Scientist: The binder covers a patch of loops and helices, rich in acidic residues and prolines, on a cytoplasmic protein from Enterobacterales.

The target sequence is: MIVPVEVCRDEHGYWTHPALIRSCCETTPQLMWWLRVQKLECFVMTMRDDATDAFCAARNDGLPDASMWELIPPPGEGWFLGSVHKSKNGPACYWFRTITTA

The starting antibody Fv is: VH: EVQLVQSGAEVKKPGESLKISCKGSGYTSTANPVGWVRQMPGKGLEWMGIISIIDSKARYSPSFQGQVTISADKSITTAYLQWSSLKASDTAMYYCARNNVDYRKGYRMLWGQGTLVTVSS VL: DIVMTQTPLSSPVTLGQPASISCRSSQSLLYSNGNNGLSWLQQRPGQPPRLLIYEASNRASGVPDRFSGSGAGTDFTLKISRVEAEDVGVYYCMQRYRGPRTFGGGTKVEIK

Modelled complex:
């Protein structure tokens, strides 16, 4: 149902998959339910944990953003980017993967 | 397929300027920063610097700071490496590389085919 | 800058035998999330480099399972369990933990 699309990060390095935008999720329970309906698993990563030197350099520039964050998916096949977004702990991203059913 | 395509080989004289390119294509051409790597004849790999295509912010390895200019054009998903005045010691193979965010075929790193730059009298 | 030291410089190997390449960093490459910012690259003669291993131990797509990576912190190893003729080339470790990225000096694998 949800498929990978072309990623076009904005001038700050942020992006959200159109299907996630259309979901109108505002809370964690809403997101988790939406993922279940879409048969997606989700992996969450923060820039602080994944690209510490780029995170620290961006923070020191006074306009912390994600533009220098090199996005690396979790191990395994089938992961595609769901979002790169602001969070209270700095930039974060979602990786989505379709759950294969028997 | 997703590719990084570099401009063709160059033969130059000392003191001339040069700008070589690395064009991304395919699914996620602007998603991750692009790096430039030098390989001098018979030598190992050297990281020169990295650039975000989306905002043109570049960071240089110290030995290359002030020696080259790394730039980008977001509208054509292209990164550039540029010299204002070439030296014979700039003779090398130059590669661009980035991580691939289109993972339908699994995680891998994309490398351009290389651009051979020869600087001689 | 993080210095990456590879050993050996050259590894002549009989076909079908194992090869082992060491990479040591001047400082820890361990992120707070438990990953190590260490990759292994292969460069066959006349070709661009190719990613073999990322985050110290994960094989990149299309890489045969005879290649394995191990280690953490400052000491890392790439192993080829049974060397084939197509494995001839130069192998590099590369760190992405802290800018600028840096490479090891390379290890040439050749058939004797």
């Amino acid at each position: 149902m949800i498929v990978p699309v072309e990623v076009c990060r904005d001038e700050h390095g942020y992006w959200t998959h159109p299907a996630l935008i259309r979901s109108c999720c505002e809370t964690t329970p809403q997101l988790m339910w939406w993922l279940r309906v879409q048969k997606l698993e989700c992996f969450v990563m923060t820039m602080r944990d994944d690209a510490t030197d780029a995170f620290c350099a961006a923070r020191n520039d006074g306009l912390p953003d994600a533009s220098m964050w090199e996005l690396i998916p979790p191990p395994g096949e089938g992961w595609f980017l769901g979002s790169v977004h602001k969070s209270k702990n700095g930039p974060a991203c979602y990786w989505f993967r379709t759950i294969t059913t028997a | 397929e997703v590719q990084l395509v570099q401009s063709g080989a160059e033969v130059k004289k000392p003191g001339e300027s040069l700008k070589i390119s690395c064009k991304g294509s395919g699914y996620t051409s602007t998603a991750n920063p692009v790096g430039w790597v030098r390989q001098m004849p018979g030598k190992g790999l050297e990281w020169m610097g990295i650039i975000s295509i989306i905002d043109s912010k570049a960071r240089y390895s110290p030995s290359f700071q002030g020696q080259v200019t790394i730039s980008a054009d977001k509208s054509i998903t292209t990164a550039y490496l540029q010299w204002s005045s070439l030296k014979a010691s700039d003779t090398a193979m130059y590669y661009c590389a980035r991580n691939n965010v289109d993972y339908r075929k699994g995680y891998r790193m994309l490398w351009g085919q290389g651009t051979l730059v020869t600087v001689s009298s | 800058d993080i210095v990456m030291t590879q050993t050996p410089l050259s590894s002549p190997v009989t076909l079908g035998q194992p090869a082992s390449i060491s990479c040591r960093s001047s400082q820890s490459l361990l992120y707070s999330n438990g990953n190590n910012g260490l990759s292994w690259l292969q460069q066959r003669p006349g070709q661009p480099p190719r990613l073999l291993i990322y985050e110290a131990s994960n094989r990149a797509s299309g890489v045969p399972d005879r290649f394995s990576g191990s280690g953490a912190g400052t000491d890392f190893t790439l192993k080829i369990s049974r060397v084939e003729a197509e494995d001839v080339g130069v192998y590099y470790c590369m760190q992405r933990y802290r800018g600028p990225r840096t490479f090891g000096g390379g290890t040439k694998v050749e058939i004797k």

Colleague: Every structure here is computed, and the variants are ranked by prediction rather than by measured affinity. Numbering runs sequentially along each chain. Each trial alters the template, meaning the best design so far.

Scientist: Light-chain Y31 rests against target D50 and T52. Evaluate the effect of Y31R on affinity.

Colleague: Predicted affinity increases, so this becomes the template. Arginine only grazes target D49 and D50, while heavy-chain Y103 leaves target W79 and light-chain N33 loses its hydrogen bond to the target D49 backbone. Those contacts don't explain the gain, though a positive charge may suit this acidic patch.

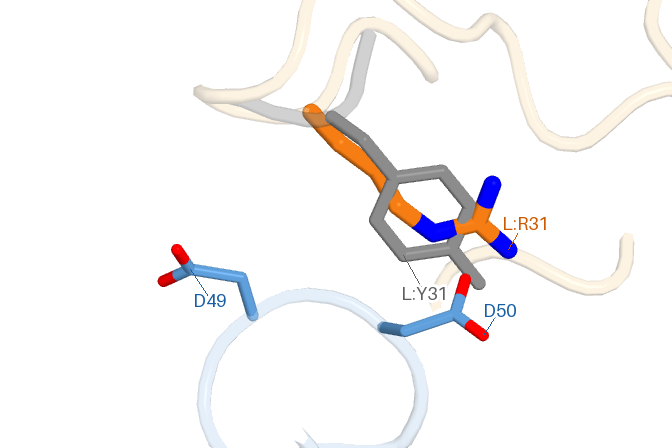
Light-chain Y31R, with the old binder overlaid on the new pose, shows the old side chain in gray, the new in orange and target D49 and D50 in blue. These views use one predicted model apiece and draw its polar contacts as dashes; the description keeps to bonds found in a majority of the models.

Scientist: Light-chain R96 forms a salt bridge with target D50 and touches I72. Could R96Y weaken the interaction?

Colleague: Yes, it is predicted to, so arginine stays. Tyrosine still meets target I72 but cannot form the salt bridge, which probably accounts for the loss.

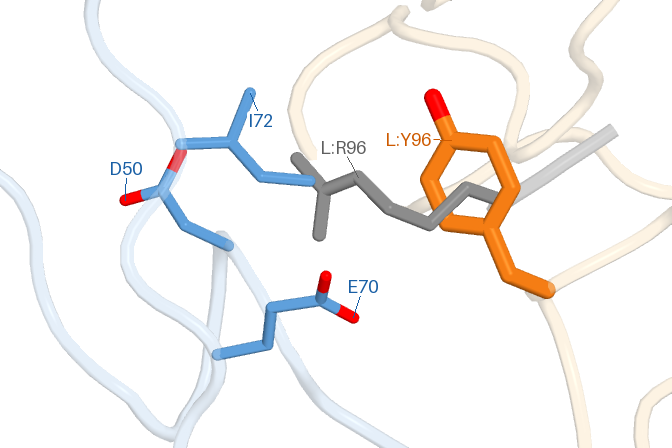
Light-chain R96Y with target D50, E70 and I72.

Scientist: Light-chain R98 just brushes target D53. After the R98S mutation, does binding go down?

Colleague: No, predicted binding stays level, and the template stands. Serine brushes target D53 too, suggesting this arginine contributes little.

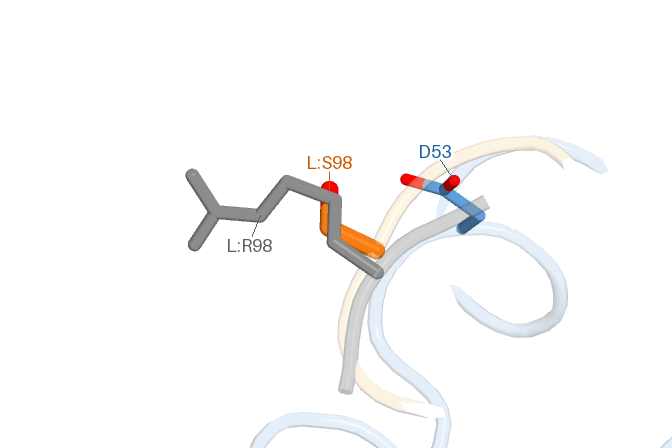
Light-chain R98S with target D53.

Scientist: Light-chain N35 has no stable target contact. Is the effect of N35D positive, negative or null?

Colleague: Null in the predictions, so it isn't kept. Aspartate skims target P75, and heavy-chain R59 loses contact with target M68, apparently at little net cost.

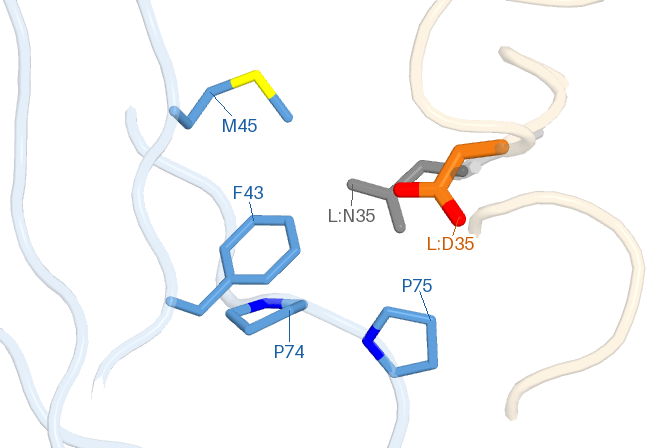
Light-chain N35D with target F43, M45, P74 and P75.

Scientist: Heavy-chain S52 sits against target S67 and hydrogen-bonds to its backbone. How does S52D affect affinity?

Colleague: Predicted affinity falls sharply, so serine stays. No reliable bound arrangement emerges, leaving the new contacts unknown. A larger, charged group may fit poorly where the small hydroxyl meets the backbone.

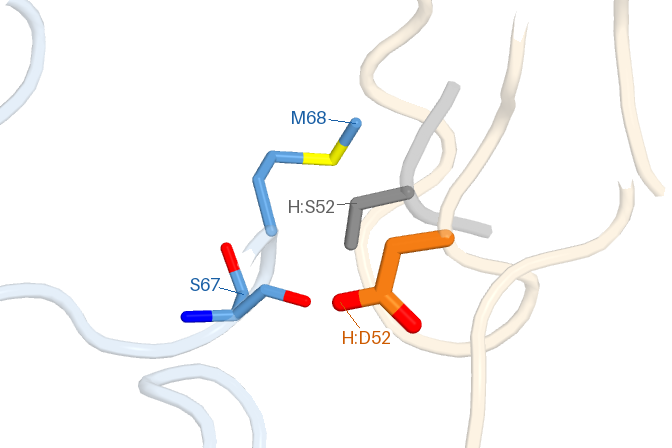
Heavy-chain S52D with target S67 and M68.

Scientist: Back to light-chain R96, which pairs with target D50 and lies against I72. Could R96S weaken the interaction?

Colleague: Yes, weaker binding is expected, and the template stands. Serine makes no lasting target contact. Heavy-chain N32 gains a hydrogen bond to target R9 and heavy-chain I50 meets target M68, but these apparently cannot replace arginine's reach and charge.

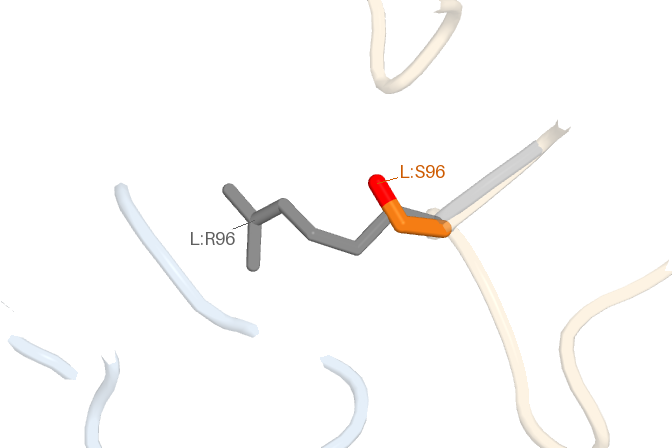
Light-chain R96S, with the old binder overlaid on the new pose and no target residue close enough to draw.

Scientist: Heavy-chain A58 makes no consistent contact with the target. After A58T, does binding go down?

Colleague: No, predicted binding goes up instead, and the mutation joins the template. Threonine only grazes target M68, too little to explain the gain. It might steady its own loop, but that is conjecture.

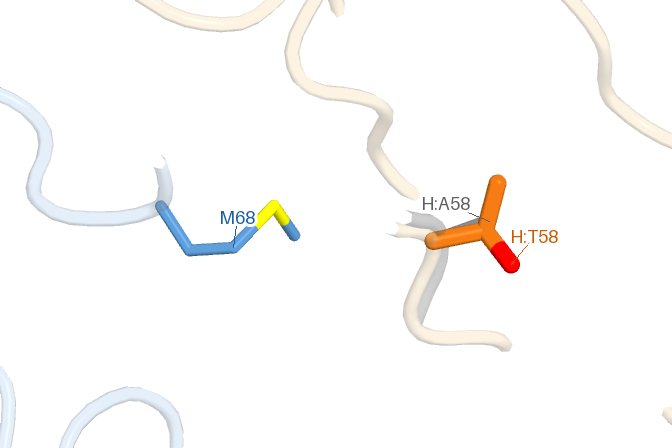
Heavy-chain A58T with target M68.

Scientist: In this template, light-chain R96 hydrogen-bonds to the target D50 backbone, besides its salt bridge and its contact with target I72. Is the effect of R96N positive, negative or null?

Colleague: Negative for computed affinity, so arginine remains. Asparagine merely brushes target I72, and heavy-chain N99 loses that residue. Heavy-chain Y103 gains target P73 and W95, and heavy-chain R104 gains target P4, but losing the hold on target D50 seems to matter more.

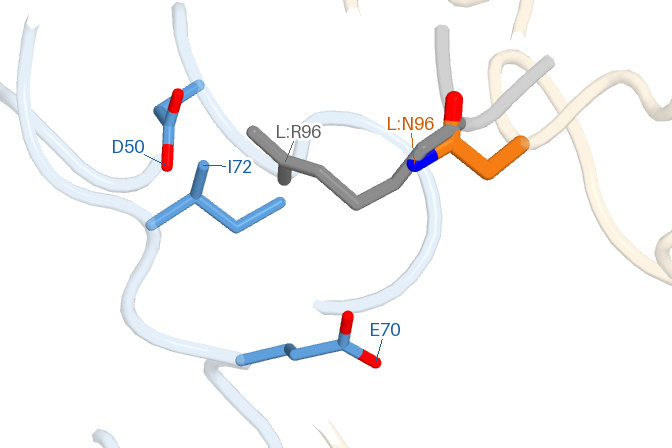
Light-chain R96N with target D50, E70 and I72.

Scientist: Light-chain S32 hydrogen-bonds to target D49 through both backbone and side chain. Evaluate S32G.

Colleague: There is no discernible effect on predicted affinity, and serine stays. Glycine has no stable contact, and light-chain R31 loses its packing and hydrogen bond with target D50. The contacts don't explain why these losses are tolerated.

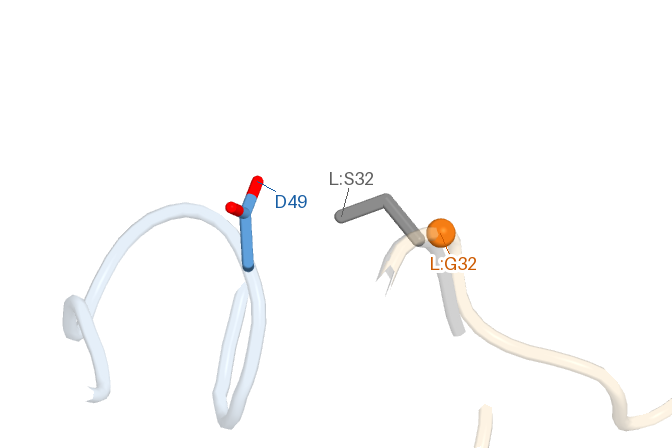
Light-chain S32G with target D49.

Scientist: Light-chain Y54, in the framework, leans on target I72. Could Y54K weaken the interaction?

Colleague: Unlikely; modelled binding stays similar, so the template is unchanged. Lysine hydrogen-bonds to the backbone of target P73 and P74. Heavy-chain R59 and Y103 gain target A54 and F80 respectively, while light-chain R31 loses its packing against target D50. These exchanges may cancel out.

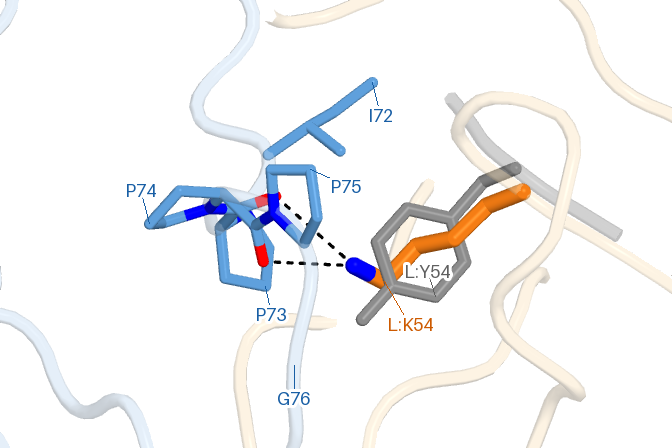
Light-chain Y54K with target I72, P73, P74, P75 and G76.

Scientist: Light-chain N58 lies against target P75. After N58L, does binding go down?

Colleague: Yes, predicted binding drops, and asparagine stays. Leucine still meets target P75, but heavy-chain A31 loses its backbone hydrogen bond to target R9, and heavy-chain N32 and R59 lose packing against target L71 and M68. Perhaps the whole binder shifts.

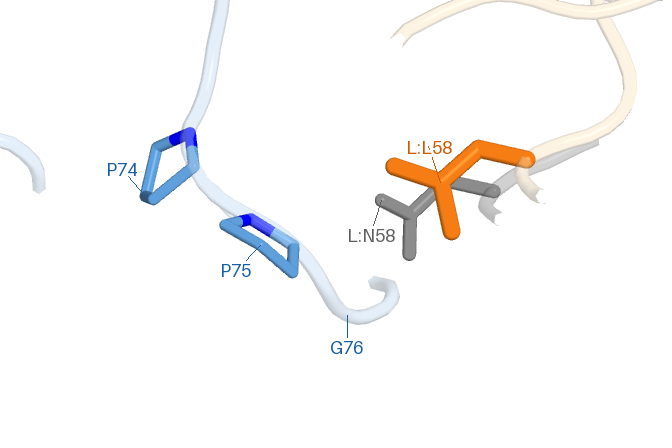
Light-chain N58L with target P74, P75 and G76.

Scientist: Light-chain E55 has no persistent target contact. Is the effect of E55D positive, negative or null?

Colleague: Null, as computed, so it isn't carried forward. Aspartate keeps the charge and also lacks a stable contact, so the target probably sees little difference.

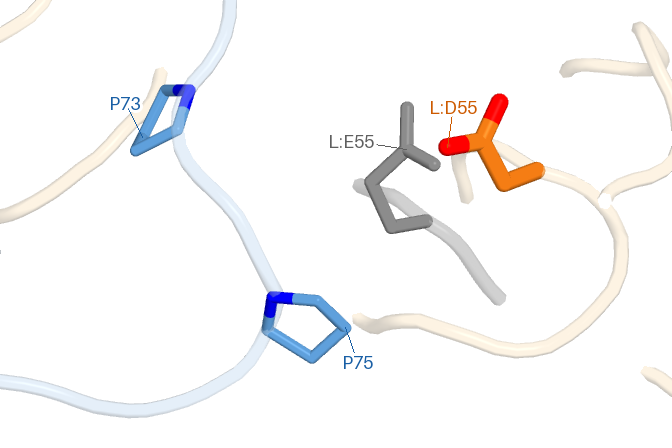
Light-chain E55D with target P73 and P75.

Scientist: Heavy-chain R59 rests on target M68. What does R59K do to affinity?

Colleague: Predicted affinity is about the same, and arginine stays. Lysine only skims target M68, and light-chain R31 loses packing against target D50. Keeping the positive charge may be enough here.

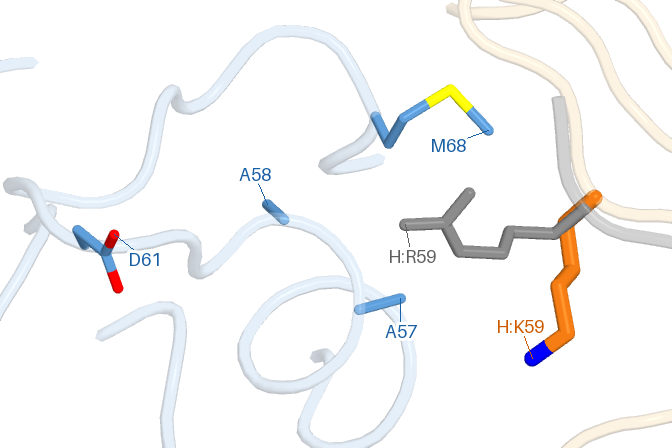
Heavy-chain R59K with target A57, A58, D61 and M68.

Scientist: Heavy-chain N99 hydrogen-bonds to target E70 and touches I72. Could N99V weaken the interaction?

Colleague: Yes, that is the prediction, so the template stands. Valine lies against both target residues, but its side chain cannot hydrogen-bond. The target's carboxylate probably needs a polar partner.

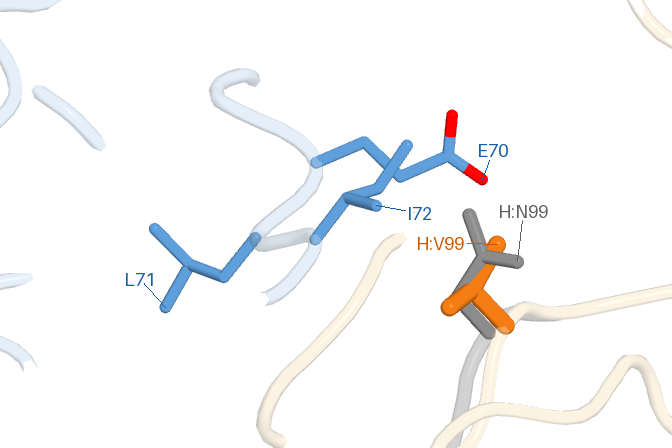
Heavy-chain N99V with target E70, L71 and I72.

Scientist: Heavy-chain D55 hydrogen-bonds to target S67, close to the like charge of target D65. After D55E, does binding go down?

Colleague: Yes, modelled binding goes down, and aspartate stays. Glutamate touches target E11 and S67 and hydrogen-bonds to H12 and S67, still near D65. The added contacts don't explain the drop, though reaching toward target E11 may add repulsion.

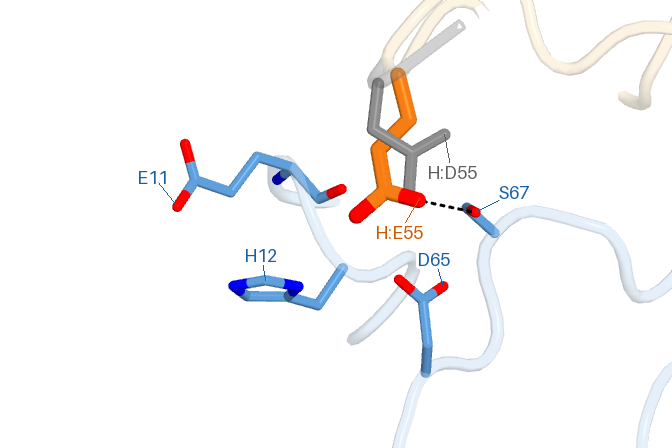
Heavy-chain D55E with target E11, H12, D65 and S67.

Scientist: Light-chain R96 holds target D50 by a salt bridge and a hydrogen bond, and touches I72. With heavy-chain T58 now present, is the effect of light-chain R96S positive, negative or null?

Colleague: Negative again in the predictions, so arginine stays. Serine has no stable target contact, and heavy-chain R59 leaves target M68. As with tyrosine and asparagine, the missing charge is a plausible cause.

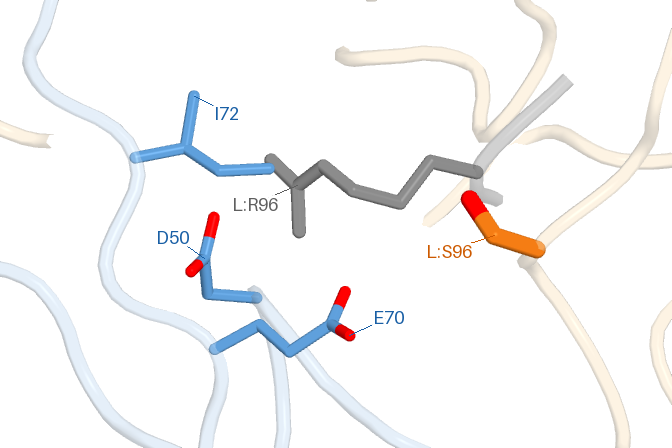
Light-chain R96S with target D50, E70 and I72.

Scientist: Light-chain G99 hydrogen-bonds through its backbone to target D53. Evaluate the effect of G99W.

Colleague: Predicted affinity increases, and this becomes the template. Tryptophan keeps the backbone bond and settles against target D53, A54 and M68. Its broad ring probably covers surface that glycine leaves exposed.

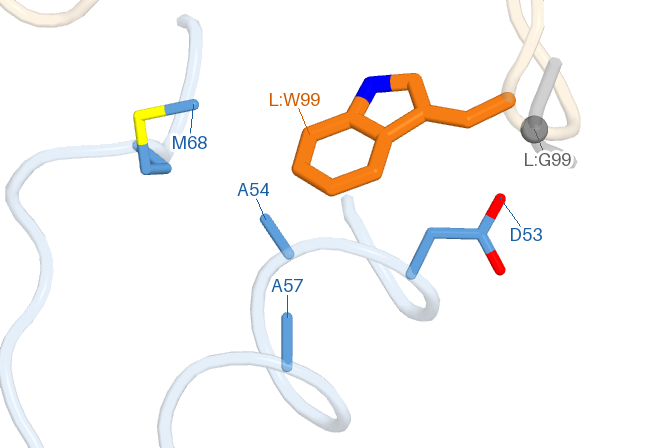
Light-chain G99W with target D53, A54, A57 and M68.

Scientist: Which variant ranks best overall?

Colleague: The one combining light-chain Y31R, heavy-chain A58T and light-chain G99W. It ranks far above the start, and its interface is confidently predicted.

Its sequence is: VH: EVQLVQSGAEVKKPGESLKISCKGSGYTSTANPVGWVRQMPGKGLEWMGIISIIDSKTRYSPSFQGQVTISADKSITTAYLQWSSLKASDTAMYYCARNNVDYRKGYRMLWGQGTLVTVSS VL: DIVMTQTPLSSPVTLGQPASISCRSSQSLLRSNGNNGLSWLQQRPGQPPRLLIYEASNRASGVPDRFSGSGAGTDFTLKISRVEAEDVGVYYCMQRYRWPRTFGGGTKVEIK

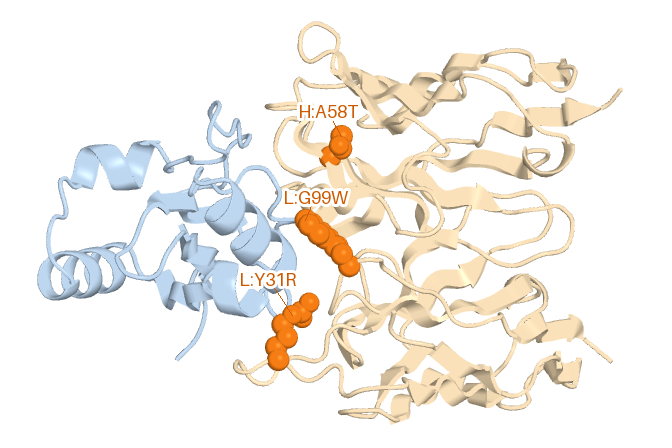
The final complex, with the target pale blue, the binder pale orange and side chains that differ from the start as orange spheres.

Scientist: So what does this target want from a binder?

Colleague: The predictions favor arginine at light-chain 31 and 96, near target D50, although R96 retains only its contact with target I72 in the final model. They favor tryptophan at light-chain 99, over target A54 and M68, and, for unclear reasons, threonine at heavy-chain 58.

They also favor compact hydrogen-bonding side chains: heavy-chain S52 and D55 at target S67, and heavy-chain N99 at target E70. Heavy-chain K57, heavy-chain R59 and light-chain R101 form modelled salt bridges with target D65, D61 and E70 respectively, though no trial removes those charges.

Above all, the predictions argue against aspartate at heavy-chain 52. They also disfavor neutral replacements for light-chain R96, lengthening heavy-chain D55, and swapping the asparagines at heavy-chain 99 and light-chain 58 for the hydrophobic residues tried.